Client: The target is ribosome-binding factor A from Blastopirellula: MQLCRQVLETLEMVLSGEIDDDRLPILHVVEVVPAPDSSRMLVTLSADIAATDDDPDEILNTLSEYADLLRMEVAAAIHRKKAPQLLFHLAPSPLSPLDSDD

The starting minibinder is: SPEEEEREEISEKLKEAVKIFRGNPSREELKEAFDILIPVLEKINPPLAKAARDLRDSLIAGKSKKTILNQVEHLFFPYLEELEEEGKVNVLNQ

The predicted pose of the binder on its target:
Amino acid sequence: MQLCRQVLETLEMVLSGEIDDDRLPILHVVEVVPAPDSSRMLVTLSADIAATDDDPDEILNTLSEYADLLRMEVAAAIHRKKAPQLLFHLAPSPLSPLDSDD
Amino acid sequence: SPEEEEREEISEKLKEAVKIFRGNPSREELKEAFDILIPVLEKINPPLAKAARDLRDSLIAGKSKKTILNQVEHLFFPYLEELEEEGKVNVLNQ
Repeated sequence: MQLCRQVLETLEMVLSGEIDDDRLPILHVVEVVPAPDSSRMLVTLSADIAATDDDPDEILNTLSEYADLLRMEVAAAIHRKKAPQLLFHLAPSPLSPLDSDD
Repeated sequence: SPEEEEREEISEKLKEAVKIFRGNPSREELKEAFDILIPVLEKINPPLAKAARDLRDSLIAGKSKKTILNQVEHLFFPYLEELEEEGKVNVLNQ
């Protein structure tokens, strides 16, 4: 779905370029899907392996402080007046099955 | 009517799960809350049902309760709040 790809690319850009916050590891957007339609997007994130010592609770709490910024950037990128709700899910590490969550 | 009964059943199940999530659950109680939540989400929001299954699997694999509950608070409660504002459910302590 092209809309979800636009949202994904926008979030990657903002998370990597506009947000400079030491509490956040490098984050990658793994997937964006409608949940269940375009008024609400489920965003699945992964943290870079180099930052595996970070507290996952801190990641989501810190992201919530940027929620308005992220919604505004998404709305602008997809040319919509009403920003879709963004729901964030932090995925387990995408590395081998022998890696366990800390 | 059958339609109203189904909506009431969905709301009661969601309310039951929310009560557990908010009640400082044990790991077993938390698993039970997901067992209540997941079938309901399969009906009304399959993408969120998948996220709930991933969280339950993480819980079973040993992820801390604190981390699981934090994700519940950032993922499911905002969804339920918006459904309640739309008049579709009555679950968030009204």

Consultant: Every structure and binding outcome here comes from computation, and nothing has been measured.

Client: What does the binder mutation E82Q do?

Consultant: It is computed to be unfavorable. E82, on binder helix 4, forms a salt bridge with the target's R40. Glutamine still touches and hydrogen-bonds to that arginine, but it has no charge, which probably explains the loss. Hydrogen bonds to target N61 and Q85 also disappear. The starting design remains the template, the best so far, on which each mutant is built.

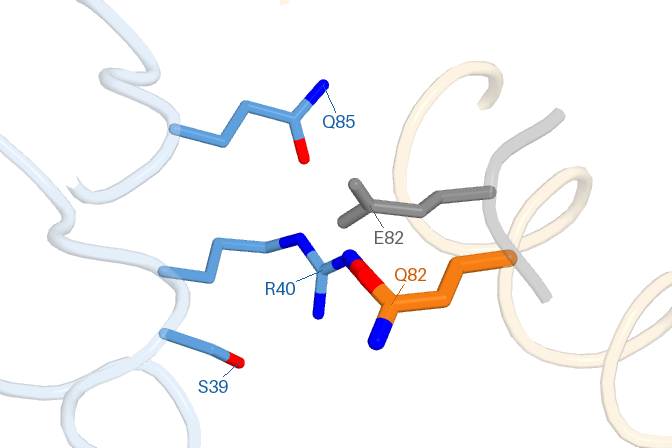
E82Q beside target S39, R40 and Q85, with the old side chain gray, the new one orange and target residues blue, as in all close-ups. Here and below, any dashes link polar atoms that lie close in one sampled model; the description keeps to bonds found in a majority of the models.

Client: How about K66R, also on helix 4?

Consultant: The prediction is essentially unchanged. Lysine lies against target D57 and pairs with its charge. Arginine does the same and reaches target D55 too, but the extra salt bridge brings no clear benefit. Either positive side chain seems to suit this acidic patch, and K66 stays.

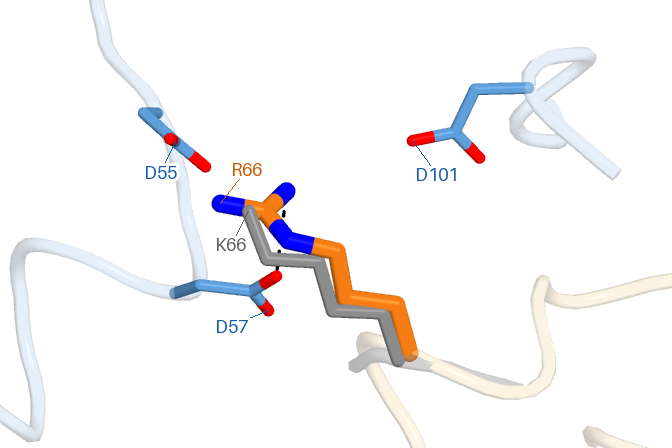
K66R with target D55, D57 and D101.

Client: And L75M, further along that helix?

Consultant: That is a predicted loss. L75 rests against L87 and H89 on a target strand. Methionine keeps H89 but trades L87 for L42. Both side chains are hydrophobic, so the branched shape of leucine may simply fit better. The template keeps L75.

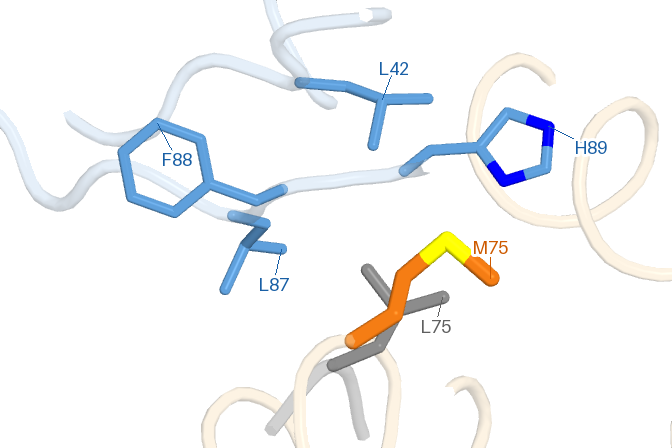
L75M with target L42, L87, F88 and H89.

Client: What happens with D54E on helix 3?

Consultant: It gives a predicted gain and becomes the template. Glutamate carries the same charge on a longer side chain, yet both residues only graze target H89, and binder A51 loses its contact with that histidine. The contacts don't explain the improvement.

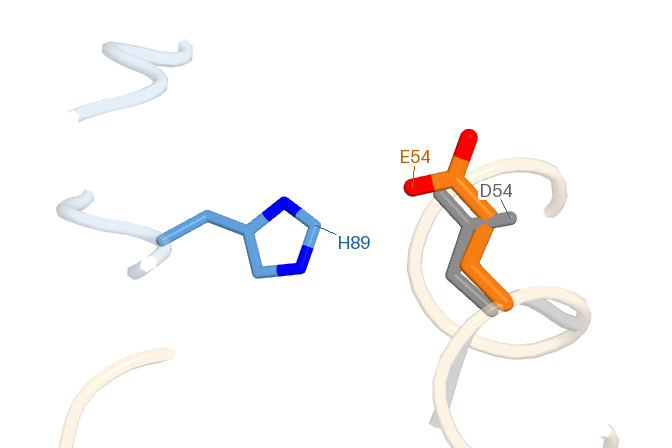
D54E near target H89.

Client: Suppose R27K and L48M go in together?

Consultant: The pair is computed to be favorable, and both enter the template. On helix 2, R27 has no lasting contact with the target, whereas lysine forms a salt bridge with target D99. On helix 3, methionine covers the same hydrophobic target residues as leucine, L42 and L87.

Binder E54 also gains a hydrogen bond to target H89, and L55 packs against that ring, while Q71 loses its bond to the backbone of target L90. Neither mutation appears alone, so the credit can't be assigned.

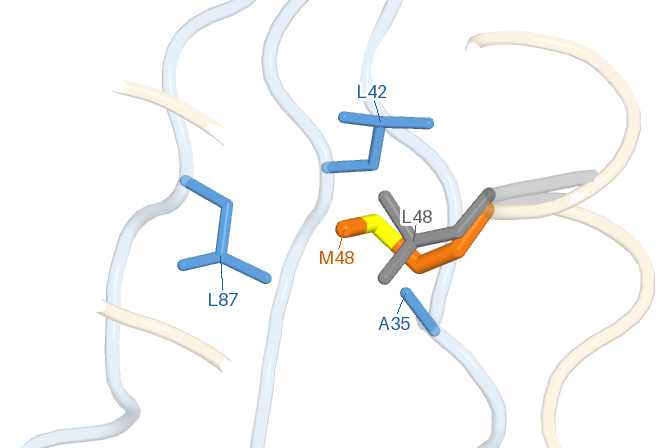
L48M with target A35, L42 and L87.

Client: What about K50R on helix 3?

Consultant: It comes out neutral in the predictions. Lysine only brushes E31 on a target strand, while arginine reaches it to form a salt bridge. Exposed charge pairs compete with water, which may be why this one adds so little. The template keeps K50.

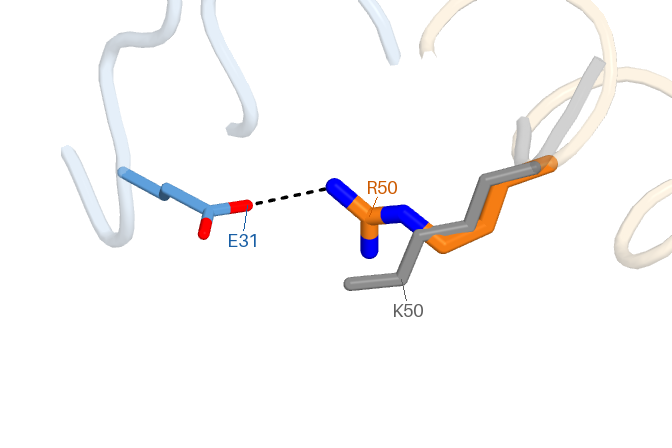
K50R near target E31.

Client: Does L75H change anything?

Consultant: It brings a large predicted loss and is dropped. Leucine sits against target L87 and H89, but with histidine the binder has no reliably modelled position, so there are no new contacts to describe. A rigid, polar ring plausibly makes a poor substitute in a spot that suits leucine.

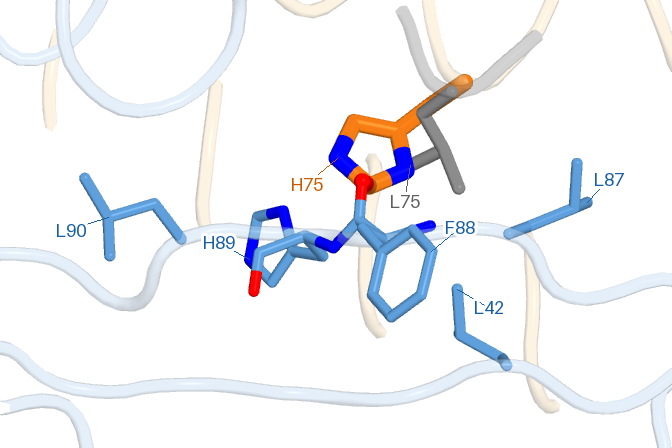
L75H with target L42, L87, F88, H89 and L90.

Client: How does L55I fare?

Consultant: This mutant is computed to be favorable and takes over as the template. Both side chains lean on target H89 from helix 3, and the only contact change is that binder Q71 eases away from target L60. Isoleucine branches closer to the backbone and might sit differently against the ring, but the contacts offer no clear explanation.

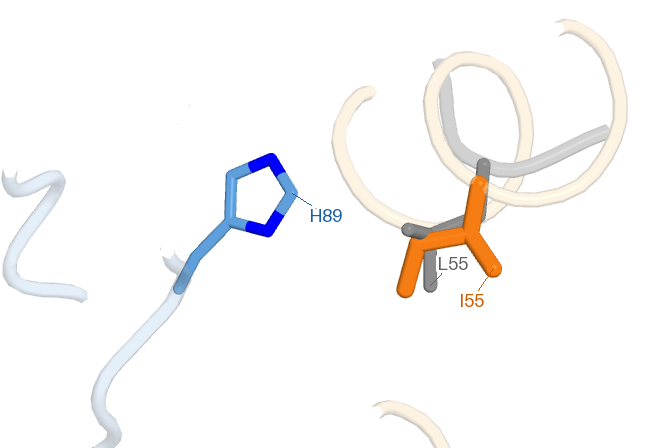
L55I beside target H89.

Client: What comes of M48R with L75E?

Consultant: Together they give a predicted loss, so neither is kept. R48 still touches target L42 but leaves L87. E75 also leaves L87, instead lying against target F88 and H89 and hydrogen-bonding to H89 and the L90 backbone.

Helix 3 picks up contacts with target E31, V33 and P92, while helix 4 loses hydrogen bonds to target N61 and Q85. Replacing hydrophobic cover around L87 with charges is a likely cost, though it can't be pinned on either mutation.

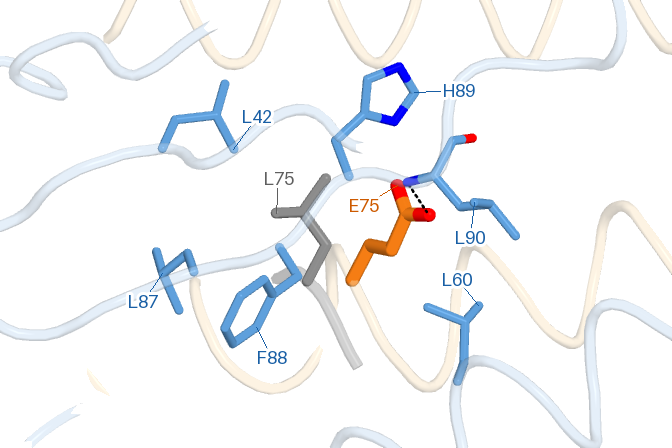
L75E with target L42, L60, L87, F88, H89 and L90.

Client: And K50R on the current template?

Consultant: Again the computed outcome is about level. Arginine turns a glancing contact with target E31 into a salt bridge, and this time binder P47 also meets target V33. These additions aren't enough to displace the template.

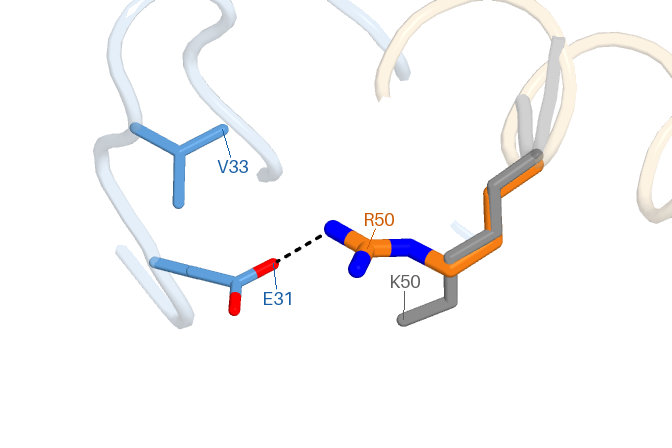
K50R with target E31 and V33.

Client: What is the effect of Q71K on helix 4?

Consultant: It is computed to be unfavorable, and Q71 stays. Glutamine only skims target L60 and L90 in this template. Lysine packs against L60 and hydrogen-bonds to the L90 backbone, and binder E82 regains its salt bridge with target R40. Those additions don't explain a loss, although placing a charge among leucines could carry a penalty.

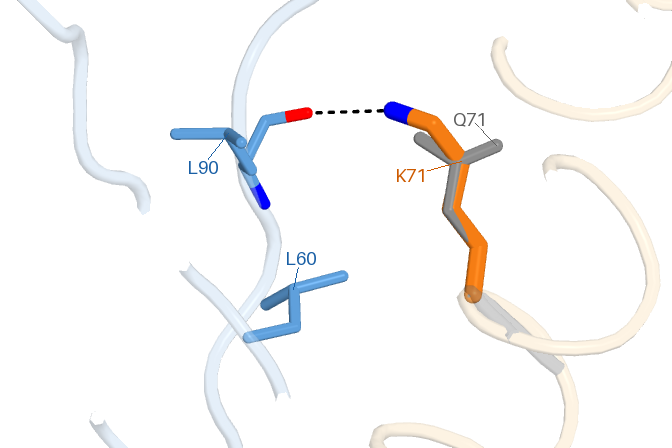
Q71K with target L60 and L90.

Client: What about the binder's I60V?

Consultant: No real change is predicted. Neither isoleucine nor the smaller valine makes a persistent target contact from this position on helix 3, so trimming a methyl group seems to matter little. The template is unchanged.

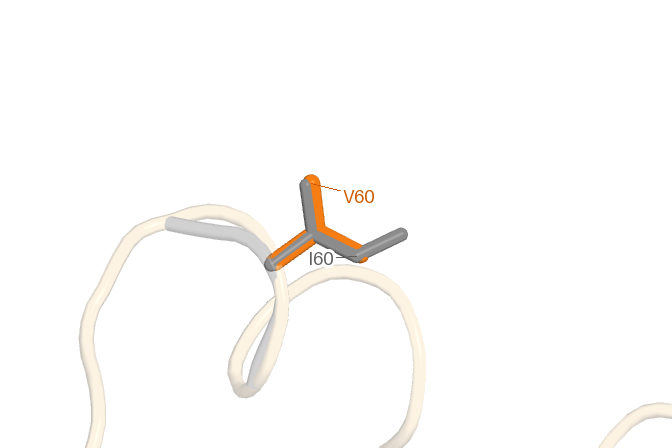
I60V, with no target residue close enough to be drawn.

Client: And N70A on helix 4?

Consultant: The predicted result is a tie, so N70 remains. Asparagine touches target D57 and hydrogen-bonds to N61, while alanine keeps only the D57 contact. Meanwhile, binder S58 meets target P92, and binder K63 engages target S93 and D99. The lost hydrogen bond may be dispensable, or those loop contacts may offset it.

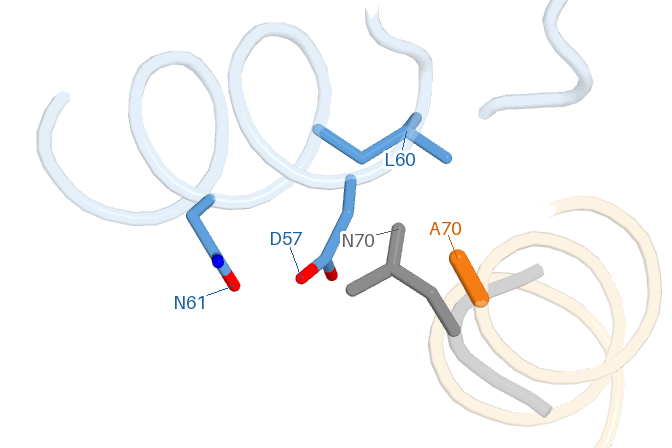
N70A with target D57, L60 and N61.

Client: How do P39G, K50R and P78L do in combination?

Consultant: They yield a predicted gain, and all three join the template. Position 39, on helix 2, has no stable target contact as proline or glycine. R50 again forms its salt bridge with target E31. On helix 4, the backbone hydrogen bond from P78 to target Q85 gives way to leucine packing against target L87.

Elsewhere, binder P47 meets target V33, Q71 bonds to the target's L90 backbone and E82 pairs with target R40, while N70 lets go of target N61. More hydrophobic cover on L87 could help, as could removing prolines from helices. K50R alone is neutral, but the contributions within this combination can't be separated.

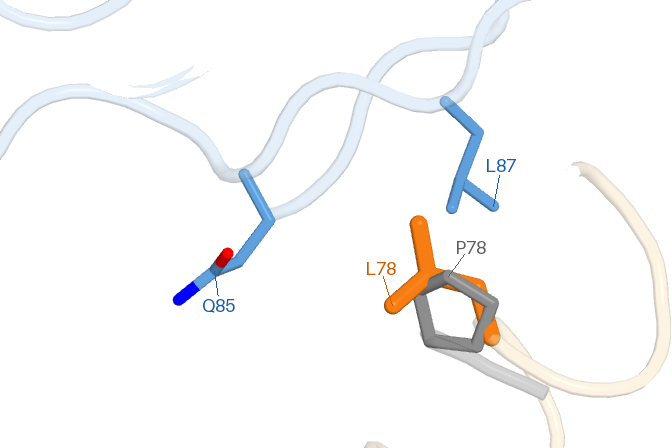
P78L with target Q85 and L87.

Client: What does K63E do, in the loop before helix 4?

Consultant: It leaves the prediction roughly where it was. Lysine hydrogen-bonds to target S93, touches L95 and forms a salt bridge with D99. Glutamate gives all of that up. Binder T67 and N70 gain hydrogen bonds to target D57 and N61 respectively, while Q71 loses its bond to the L90 backbone. The lysine's contacts with this target loop appear to be expendable or replaceable, though the template retains K63.

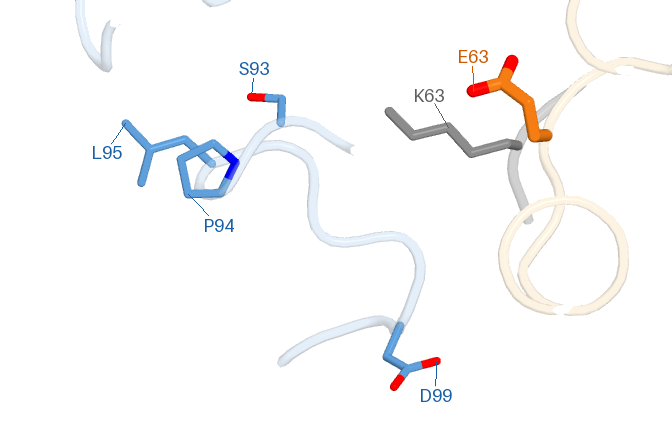
K63E with target S93, P94, L95 and D99.

Client: And S58T, Y79L and E86R together?

Consultant: The predicted loss is large, and none is carried forward. In the template, S58 on helix 3 touches target P92. On helix 4, Y79 lies against target R40 and L87, and E86 forms a salt bridge with R40. The mutant can't be placed on the target with confidence. Removing the aromatic ring beside R40 while turning a partner charge positive is a plausible cause, but no mutation is isolated.

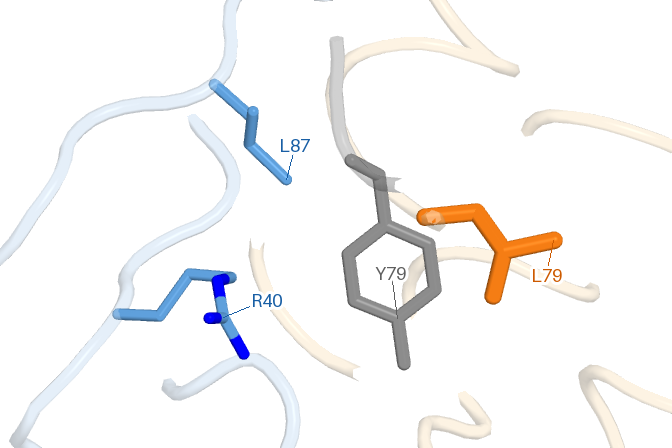
Y79L with target R40 and L87, the mutant being laid onto the template's pose.

Client: Which design is best overall?

Consultant: The one carrying R27K, P39G, L48M, K50R, D54E, L55I and P78L. It shows a large predicted gain over the start, with a confidently modelled interface, although K27's salt bridge with target D99 does not persist in it.

Its sequence is: SPEEEEREEISEKLKEAVKIFRGNPSKEELKEAFDILIGVLEKINPPMARAAREIRDSLIAGKSKKTILNQVEHLFFLYLEELEEEGKVNVLNQ

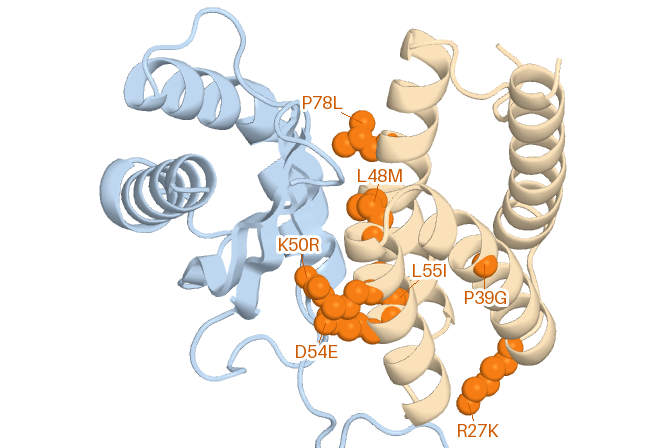
The final complex, with the target pale blue, the binder pale orange and side chains that differ from the start as orange spheres.

Client: So what does this target want from a binder?

Consultant: The predictions favor hydrophobic cover over the target's L42, L87 and H89, supplied by binder M48, A51, I55, L75, L78 and Y79. Position 75 does best with leucine, ahead of methionine and far ahead of histidine. Around that core, they favor glutamate at 54 near target H89 and acidic side chains facing target R40, with better evidence for E82 than for E86.

Binder N45 holds target A35, H74 meets target L60 and N61, and either lysine or arginine at 66 serves target D57. Binder positions 50, 60, 63 and 70 tolerate the substitutions tried, and extra salt bridges at the edge bring no clear predicted gain on their own.

The predictions argue against neutralizing E82, putting lysine at 71, placing charges at 48 and 75 together, or combining S58T, Y79L and E86R.